Q: The target is a MerR family transcriptional regulator from Burkholderiales, possibly just one domain: MERTAIAIPLWLSDADTDGWLDRTELARACQVGPEFIDALISEGLLEPALAEPDWRFGSAEIARVQRITRLRRDFEASMPSLALMLDLLDEIDQLRAQLRRVHVCQESPAAP

The starting binder is a nanobody: QVKLQESGGGLVQPGESLTLSCAVSVRRSRGFPLGWYRQAPGKQREMVASITSLGVTIYLDSVKGRFTVSRDNTKNTVKLQMNSLKPEDTAIYYCNAASFQSGGEREYWGQGTQVTVSS

Predicted starting complex, target first:
Amino acid sequence: MERTAIAIPLWLSDADTDGWLDRTELARACQVGPEFIDALISEGLLEPALAEPDWRFGSAEIARVQRITRLRRDFEASMPSLALMLDLLDEIDQLRAQLRRVHVCQESPAAP
Amino acid sequence: QVKLQESGGGLVQPGESLTLSCAVSVRRSRGFPLGWYRQAPGKQREMVASITSLGVTIYLDSVKGRFTVSRDNTKNTVKLQMNSLKPEDTAIYYCNAASFQSGGEREYWGQGTQVTVSS
Repeated sequence: MERTAIAIPLWLSDADTDGWLDRTELARACQVGPEFIDALISEGLLEPALAEPDWRFGSAEIARVQRITRLRRDFEASMPSLALMLDLLDEIDQLRAQLRRVHVCQESPAAP
Repeated sequence: QVKLQESGGGLVQPGESLTLSCAVSVRRSRGFPLGWYRQAPGKQREMVASITSLGVTIYLDSVKGRFTVSRDNTKNTVKLQMNSLKPEDTAIYYCNAASFQSGGEREYWGQGTQVTVSS
């Protein structure tokens, strides 16, 4: 179940100013050590929703960490292997998004 | 948190070239598709070019063959080379980044840079 109370700031497309998690709360919500969150950020595998004045995290980051932990468990993956897996999965998502843009353009002239 | 800063806009004559650049403030840009959008006064913002983390590009039909998008993941930059500029290319150009982290997409926008092609 997604946490519905987590918010993001106004300069993010879904911004809300309350309900952010800090690093310790994110780690607790995902049942990992805070040092694992630090490692993910250091490696660029997780981007905080807000970094100033402190790191803040929303539901997207919870889901990201949960996905990472499932991959780590299921494949017994090292951090470099996780990074590669995430790069490929993210690229697949980006390609699918590009296909949707092409599909919309092709459909617009044919629409009623 | 992702911040984008465009540069390289200006006033040019038809047929001239301009290079737009965008600095992306992230630790690792490979997880972010990058792109350029433009908006002329009174018109909707439209996608001009998009590039995936691994370099797959798409373009607005009217700019194909004239514009080239590229990225440098080491420097966390995206560039738009604009050749054979026309007055109809006049617009504010915005750098865009998207995040596909689980749970939803986040989109980030720069402040925009003006490109004016004299008529």

How does it sit?

A: The structures and every verdict on binding come from calculation, not experiment. Numbering is sequential along each chain, with no antibody scheme, and edits always refer to the binder.

CDR2 lies along a target helix, against its E91, Q94, L95 and Q98. In CDR1, R28 and R30 form salt bridges with target D87, while the binder's Q1 holds the target loop around E47. From CDR3, F100 rests on target D93, Q94 and A97, Q101 meets target R64, and R106 pairs with target E61.

Q: What does V26R/S102D do?

A: Predicted binding is far weaker, and the start remains the current lead. Binder V26 originally grazes target E47, and S102 sits lightly by target A60, R64 and R67. With two new charges at these margins, no reliable placement emerges, so contacts cannot show which edit is responsible.

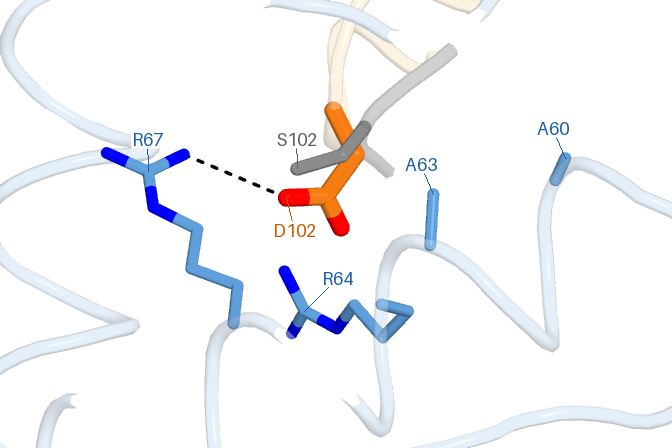
S102D near target A60, R64 and R67, with the old side chain gray, the new one orange and target residues blue. Here and below, any dashes link polar atoms that lie close in one sampled model; only those that persist from model to model count as bonds in the text.

Q: And R27N/S102G?

A: The calculation favors it, and it becomes the current lead. Binder residue 27 leaves target I41 to lie against P48 and make a backbone hydrogen bond with E47. Binder R30 adds contacts with target E43 and L45, while G102 only skims the surface. Better seating of CDR1 may help, but the edits share the credit.

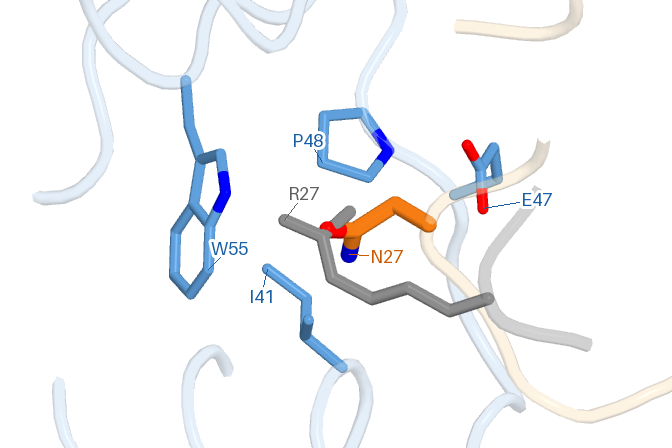
R27N with target I41, E47 and P48, the old binder laid onto the new pose.

Q: How does N27S/G102L compare?

A: Predicted binding is about the same, so neither edit is kept. Serine retains the backbone bond to target E47 and adds another hydrogen bond there, but gives up P48. Leucine only brushes target R67 and D93, finding little to bury itself against. With some CDR2 contacts also lost, gains and losses may cancel.

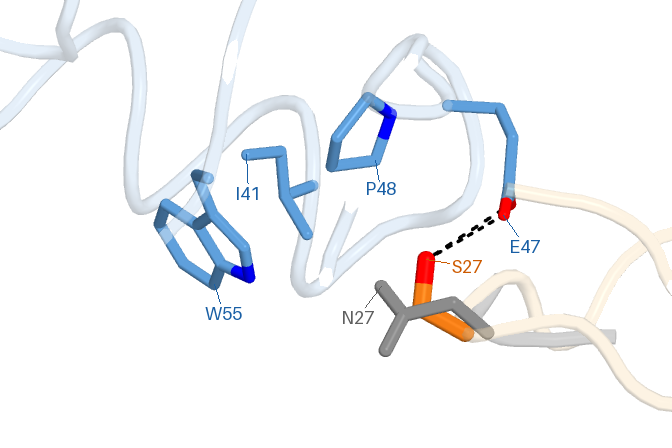
N27S beside target E47 and P48.

Q: What about P33T alone?

A: The modelled interaction gets weaker. Threonine keeps proline's contact with target Q94 and adds a hydrogen bond to it. However, the pose shifts, and binder Q1, N27 and R28 lose their backbone bonds to target E47. The local gain apparently costs a better grip elsewhere.

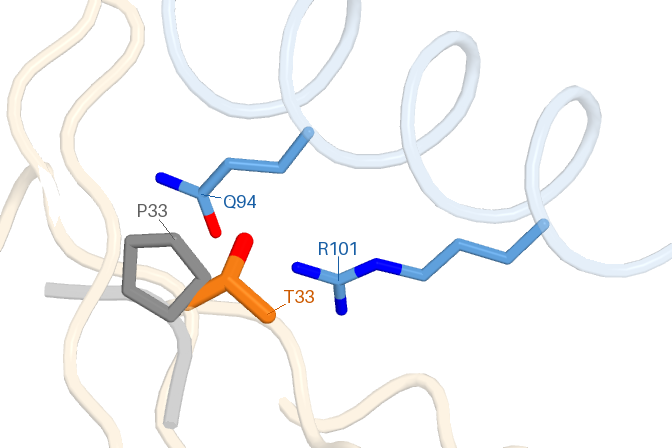
P33T near target Q94 and R101.

Q: Does V26R/L54H change anything?

A: By the score it is level with the current lead, which stays. Binder R26 hovers near target E47 and E52 without a salt bridge. H54 preserves leucine's contacts with target E91 and hydrogen-bonds to D87, but binder R30 loses its salt bridge there, an apparent exchange of partners. Since V26R is tolerated here, S102D looks the likelier cause of the earlier collapse, though the backgrounds differ.

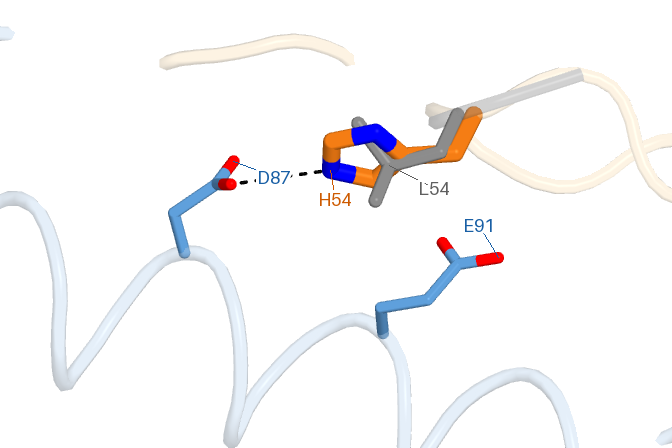
L54H with target D87 and E91.

Q: What happens with R30G/P33G?

A: Affinity is expected to hold steady, and the edits are not adopted. Removing the binder's arginine sacrifices its salt bridge to target D87 and its contacts from E43 to L45. Both glycines merely graze target Q94. The pose shifts, and binder T52 and F100 gain packing along that helix, which may compensate.

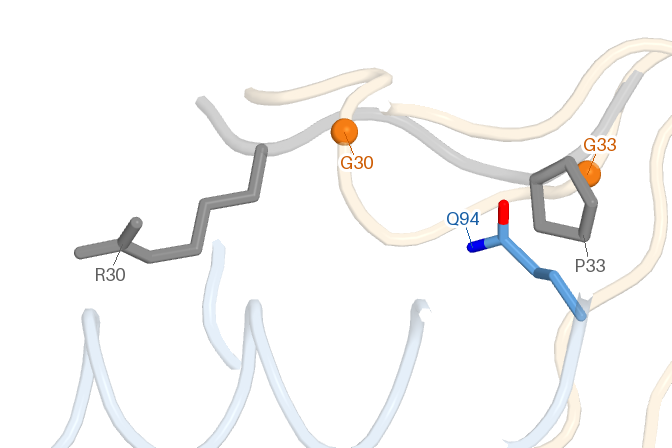
R30G/P33G near target Q94, the old binder laid onto the new pose.

Q: How does E105P fare?

A: It is strongly disfavored by the calculation. Neither residue has a lasting target contact, yet binder R28 and R30 lose contacts with the target's G44 to E47 loop. Direct contacts do not explain this. Proline restricts the backbone and removes its amide hydrogen, so it may distort CDR3.

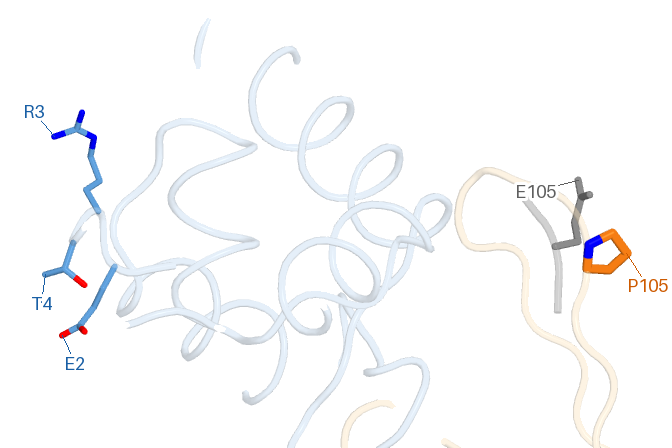
E105P with target E2, R3 and T4.

Q: And R28T/G103A?

A: Predicted binding is weaker. Binder R28 lies against target G44 and E47, while the shorter threonine retains only G44. Escaping the like charge of nearby target R64 evidently does not make up for the changes. Alanine also loses glycine's faint touch on target A63 and reduces loop freedom, so either edit could be at fault.

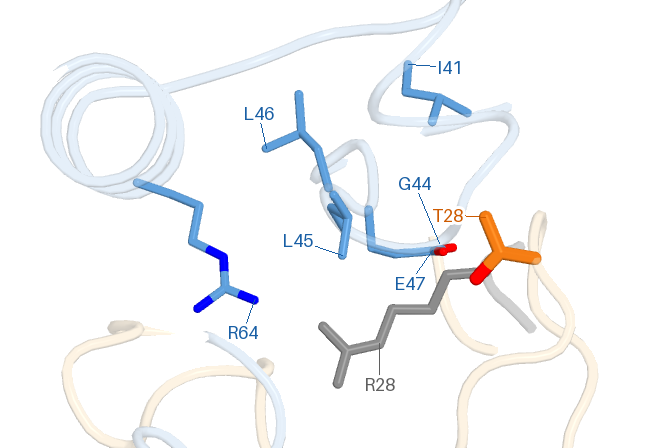
R28T near target G44, E47 and R64.

Q: What comes of N27W/E105Y?

A: This design is far inferior by the score. Tryptophan keeps the backbone bond to target E47 and spreads over I41, P48, A51 and W55, while Y105 finds no stable partner. The richer contacts do not account for the drop. Both replacements of binder E105 accompany large losses, hinting that it supports the loop's shape, although tryptophan could also contribute.

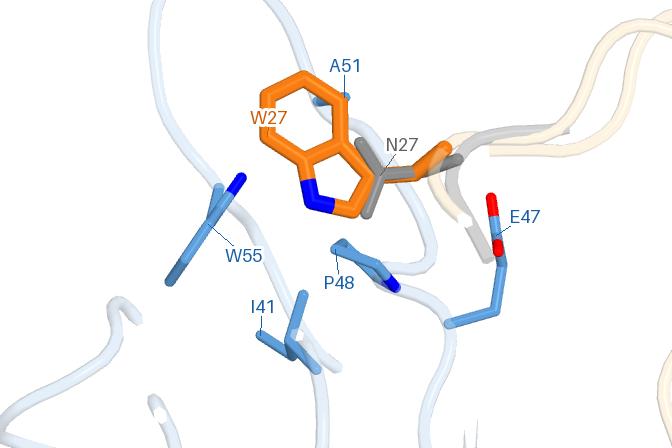
N27W among target I41, P48, A51 and W55.

Q: What about N27R/P33G?

A: It is expected to enhance affinity and becomes the current lead. The restored arginine now hydrogen-bonds to the backbone of target I41 and lies along S42 and G44. Glycine eases off target Q94, and binder R28 regains its salt bridge with target D87. Removing proline may let CDR1 settle differently, but P33G brought no net gain alongside R30G, so the benefit belongs to this pair.

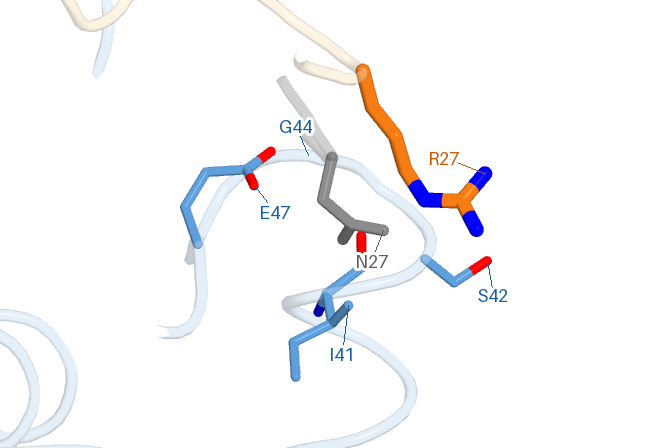
N27R with target I41, S42, G44 and E47, the old binder laid onto the new pose.

Q: How does F32H/T52I do?

A: The modelled interaction gets much weaker. Histidine gives up phenylalanine's contact with target E47 and only brushes Q94. Isoleucine still lies against target Q94, L95 and Q98 but, lacking a hydroxyl, loses threonine's hydrogen bond to E91. Both losses are plausible causes, and this design cannot separate them.

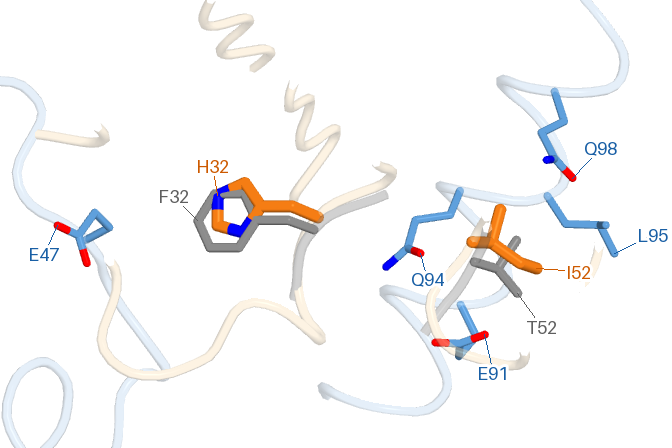
T52I and F32H with target E47, E91, Q94, L95 and Q98.

Q: And R28Y/I58E?

A: The calculation disfavors it. Tyrosine rests against target E43 and G44 but cannot keep the salt bridge to D87, which passes to binder R30. Glutamate pairs with target R101, yet loses isoleucine's nonpolar contact with target V102, and binder Y37 loses its bond to that arginine. The new charge pairs seem not to repay what they displace.

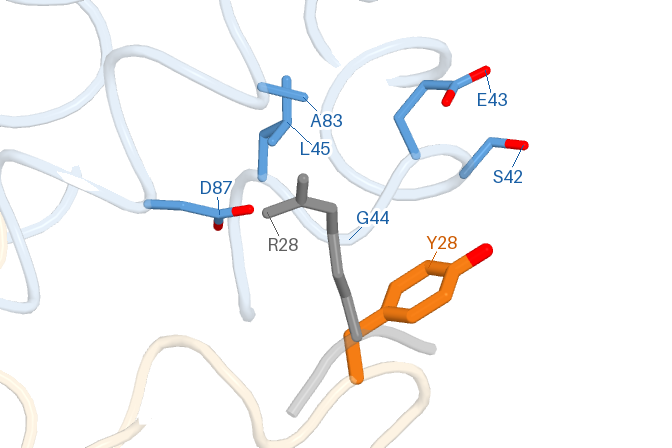
R28Y near target E43, G44, L45 and D87.

Q: What does S50D/F100L give?

A: Predicted binding is essentially unchanged, so the current lead stands. Aspartate keeps serine's hydrogen bonds to target Q98 and adds a salt bridge with target R101. Leucine, smaller than phenylalanine, holds target D93 but loses A97. A gain may offset a loss, or both edits may matter little.

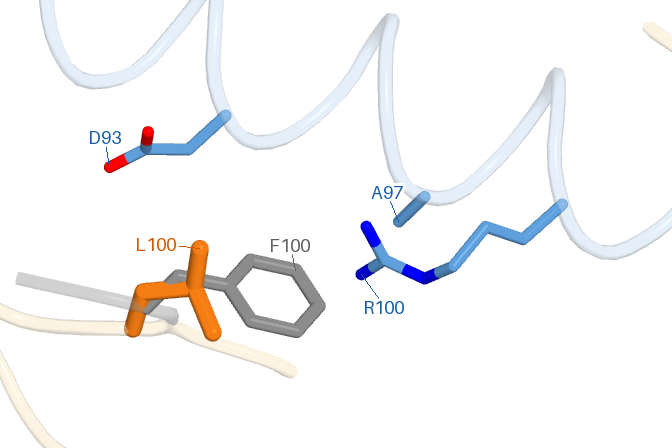
F100L beside target D93, A97 and R100.

Q: What about G102P?

A: This design is superior by the score and becomes the current lead. Proline itself, like glycine, only skims target R67 and D93. Its binder neighbor Q101, however, gains hydrogen bonds to target R64 and the backbone of A63, and settles against R67. The rigid ring probably holds CDR3 in a shape that presents this glutamine well.

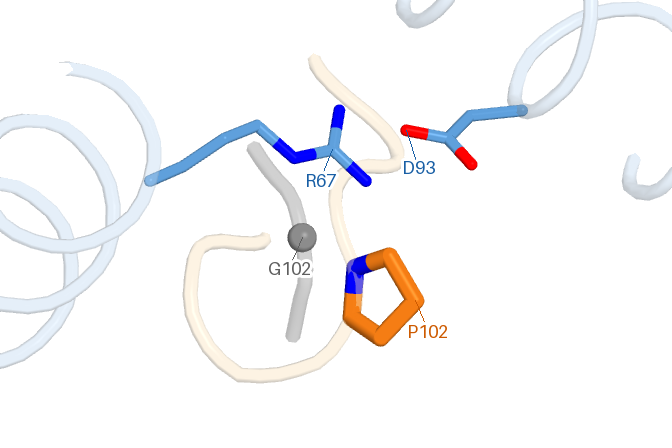
G102P near target R67 and D93.

Q: And Q101R?

A: It is expected to reduce affinity. The binder's arginine reaches target D90 for a salt bridge, but forfeits glutamine's hydrogen bonds to target A63 and R64 and brings positive charge close to R64. A neutral amide, able to both donate and accept hydrogen bonds, seems better suited to this basic patch.

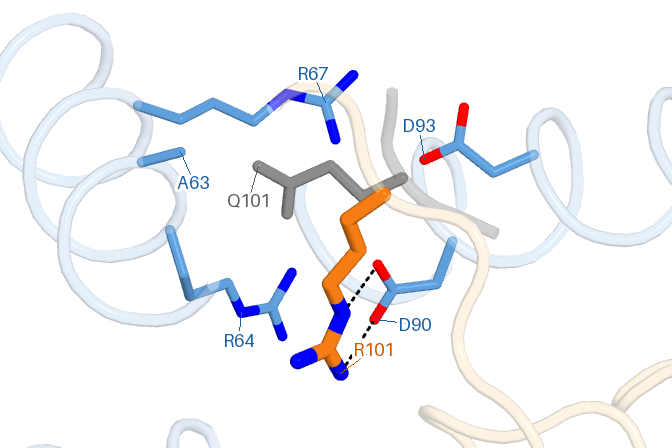
Q101R among target A63, R64, R67 and D90.

Q: How does G31V/S50L turn out?

A: Predicted binding is much weaker, with no dependable binding arrangement. In the current lead, binder G31 lies just off target D90 and Q94, and S50 hydrogen-bonds to target Q98 and R101. Valine could crowd CDR1, and leucine lacks the polar group that serine and aspartate offer. Neither explanation can be checked against new contacts.

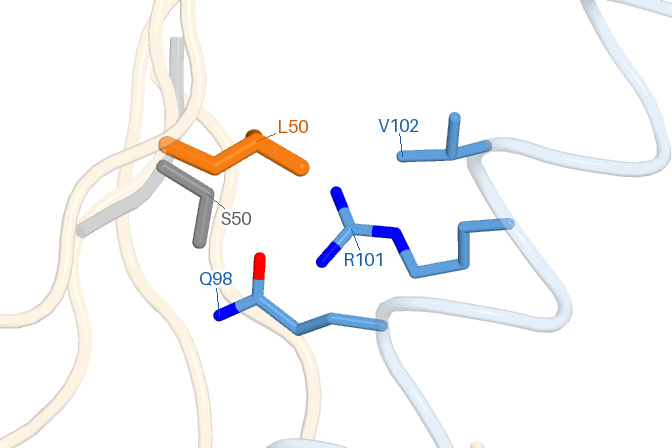
S50L near target Q98, R101 and V102.

Q: What is the effect of G104D?

A: The modelled interaction gets far weaker. Glycine sits lightly by target A60 and A63, whereas aspartate presses against A60. At a distance, binder Q1 and V2 lose contacts with the target's E47 loop. Added bulk, a stiffer backbone or repulsion from nearby target E61 may unseat the binder.

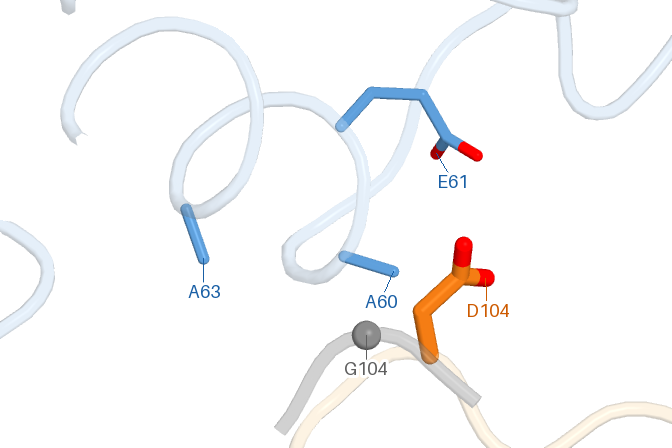
G104D beside target A60, E61 and A63.

Q: Which design is best overall?

A: The one reached with G102P. It differs from the start only by P33G and S102P, since position 27 returns to arginine. Its predicted binding is far stronger than the start's, and its interface is modelled with confidence.

Its sequence is: QVKLQESGGGLVQPGESLTLSCAVSVRRSRGFGLGWYRQAPGKQREMVASITSLGVTIYLDSVKGRFTVSRDNTKNTVKLQMNSLKPEDTAIYYCNAASFQPGGEREYWGQGTQVTVSS

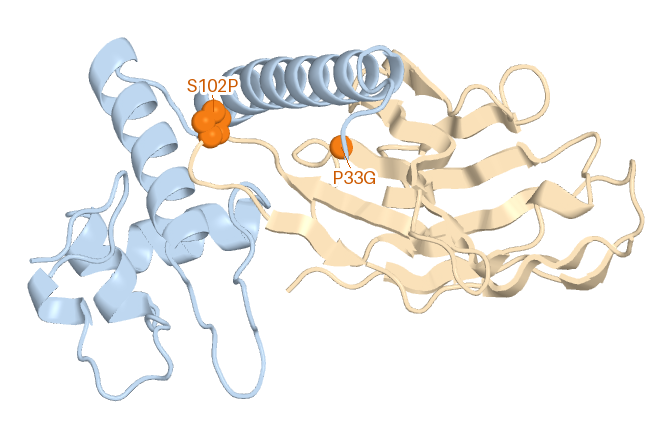
The whole final complex, with the target pale blue, the binder pale orange and side chains that differ from the start as orange spheres.

Q: What does this target want from a binder?

A: The predictions favor a mixed polar and nonpolar grip on the target helix from E91 to V102. In the binder, that means a small polar residue at 50, threonine at 52 to bond with target E91, and hydrophobic V56, I58 and F100 lying along the helix. Binder Q1 holds the target's E47 loop, while R27 and R28 cover target G44, with R28 reaching D87. Much of this rests on paired edits or unedited contacts.

The single-edit evidence is clearest in CDR3, where the calculations favor neutral glutamine at 101 facing target R64, proline at 102, and keeping G104 and E105. Binder R106 supplies the positive partner for target E61. At binder position 33, glycine features in the best design, while threonine is disfavored.

The predictions argue against arginine at binder position 101, aspartate at 104, proline at 105 and, less certainly, aspartate at 102 or nonpolar replacements at 50 and 52. They also caution against adding a hydrogen bond or salt bridge that displaces contacts already holding the interface together.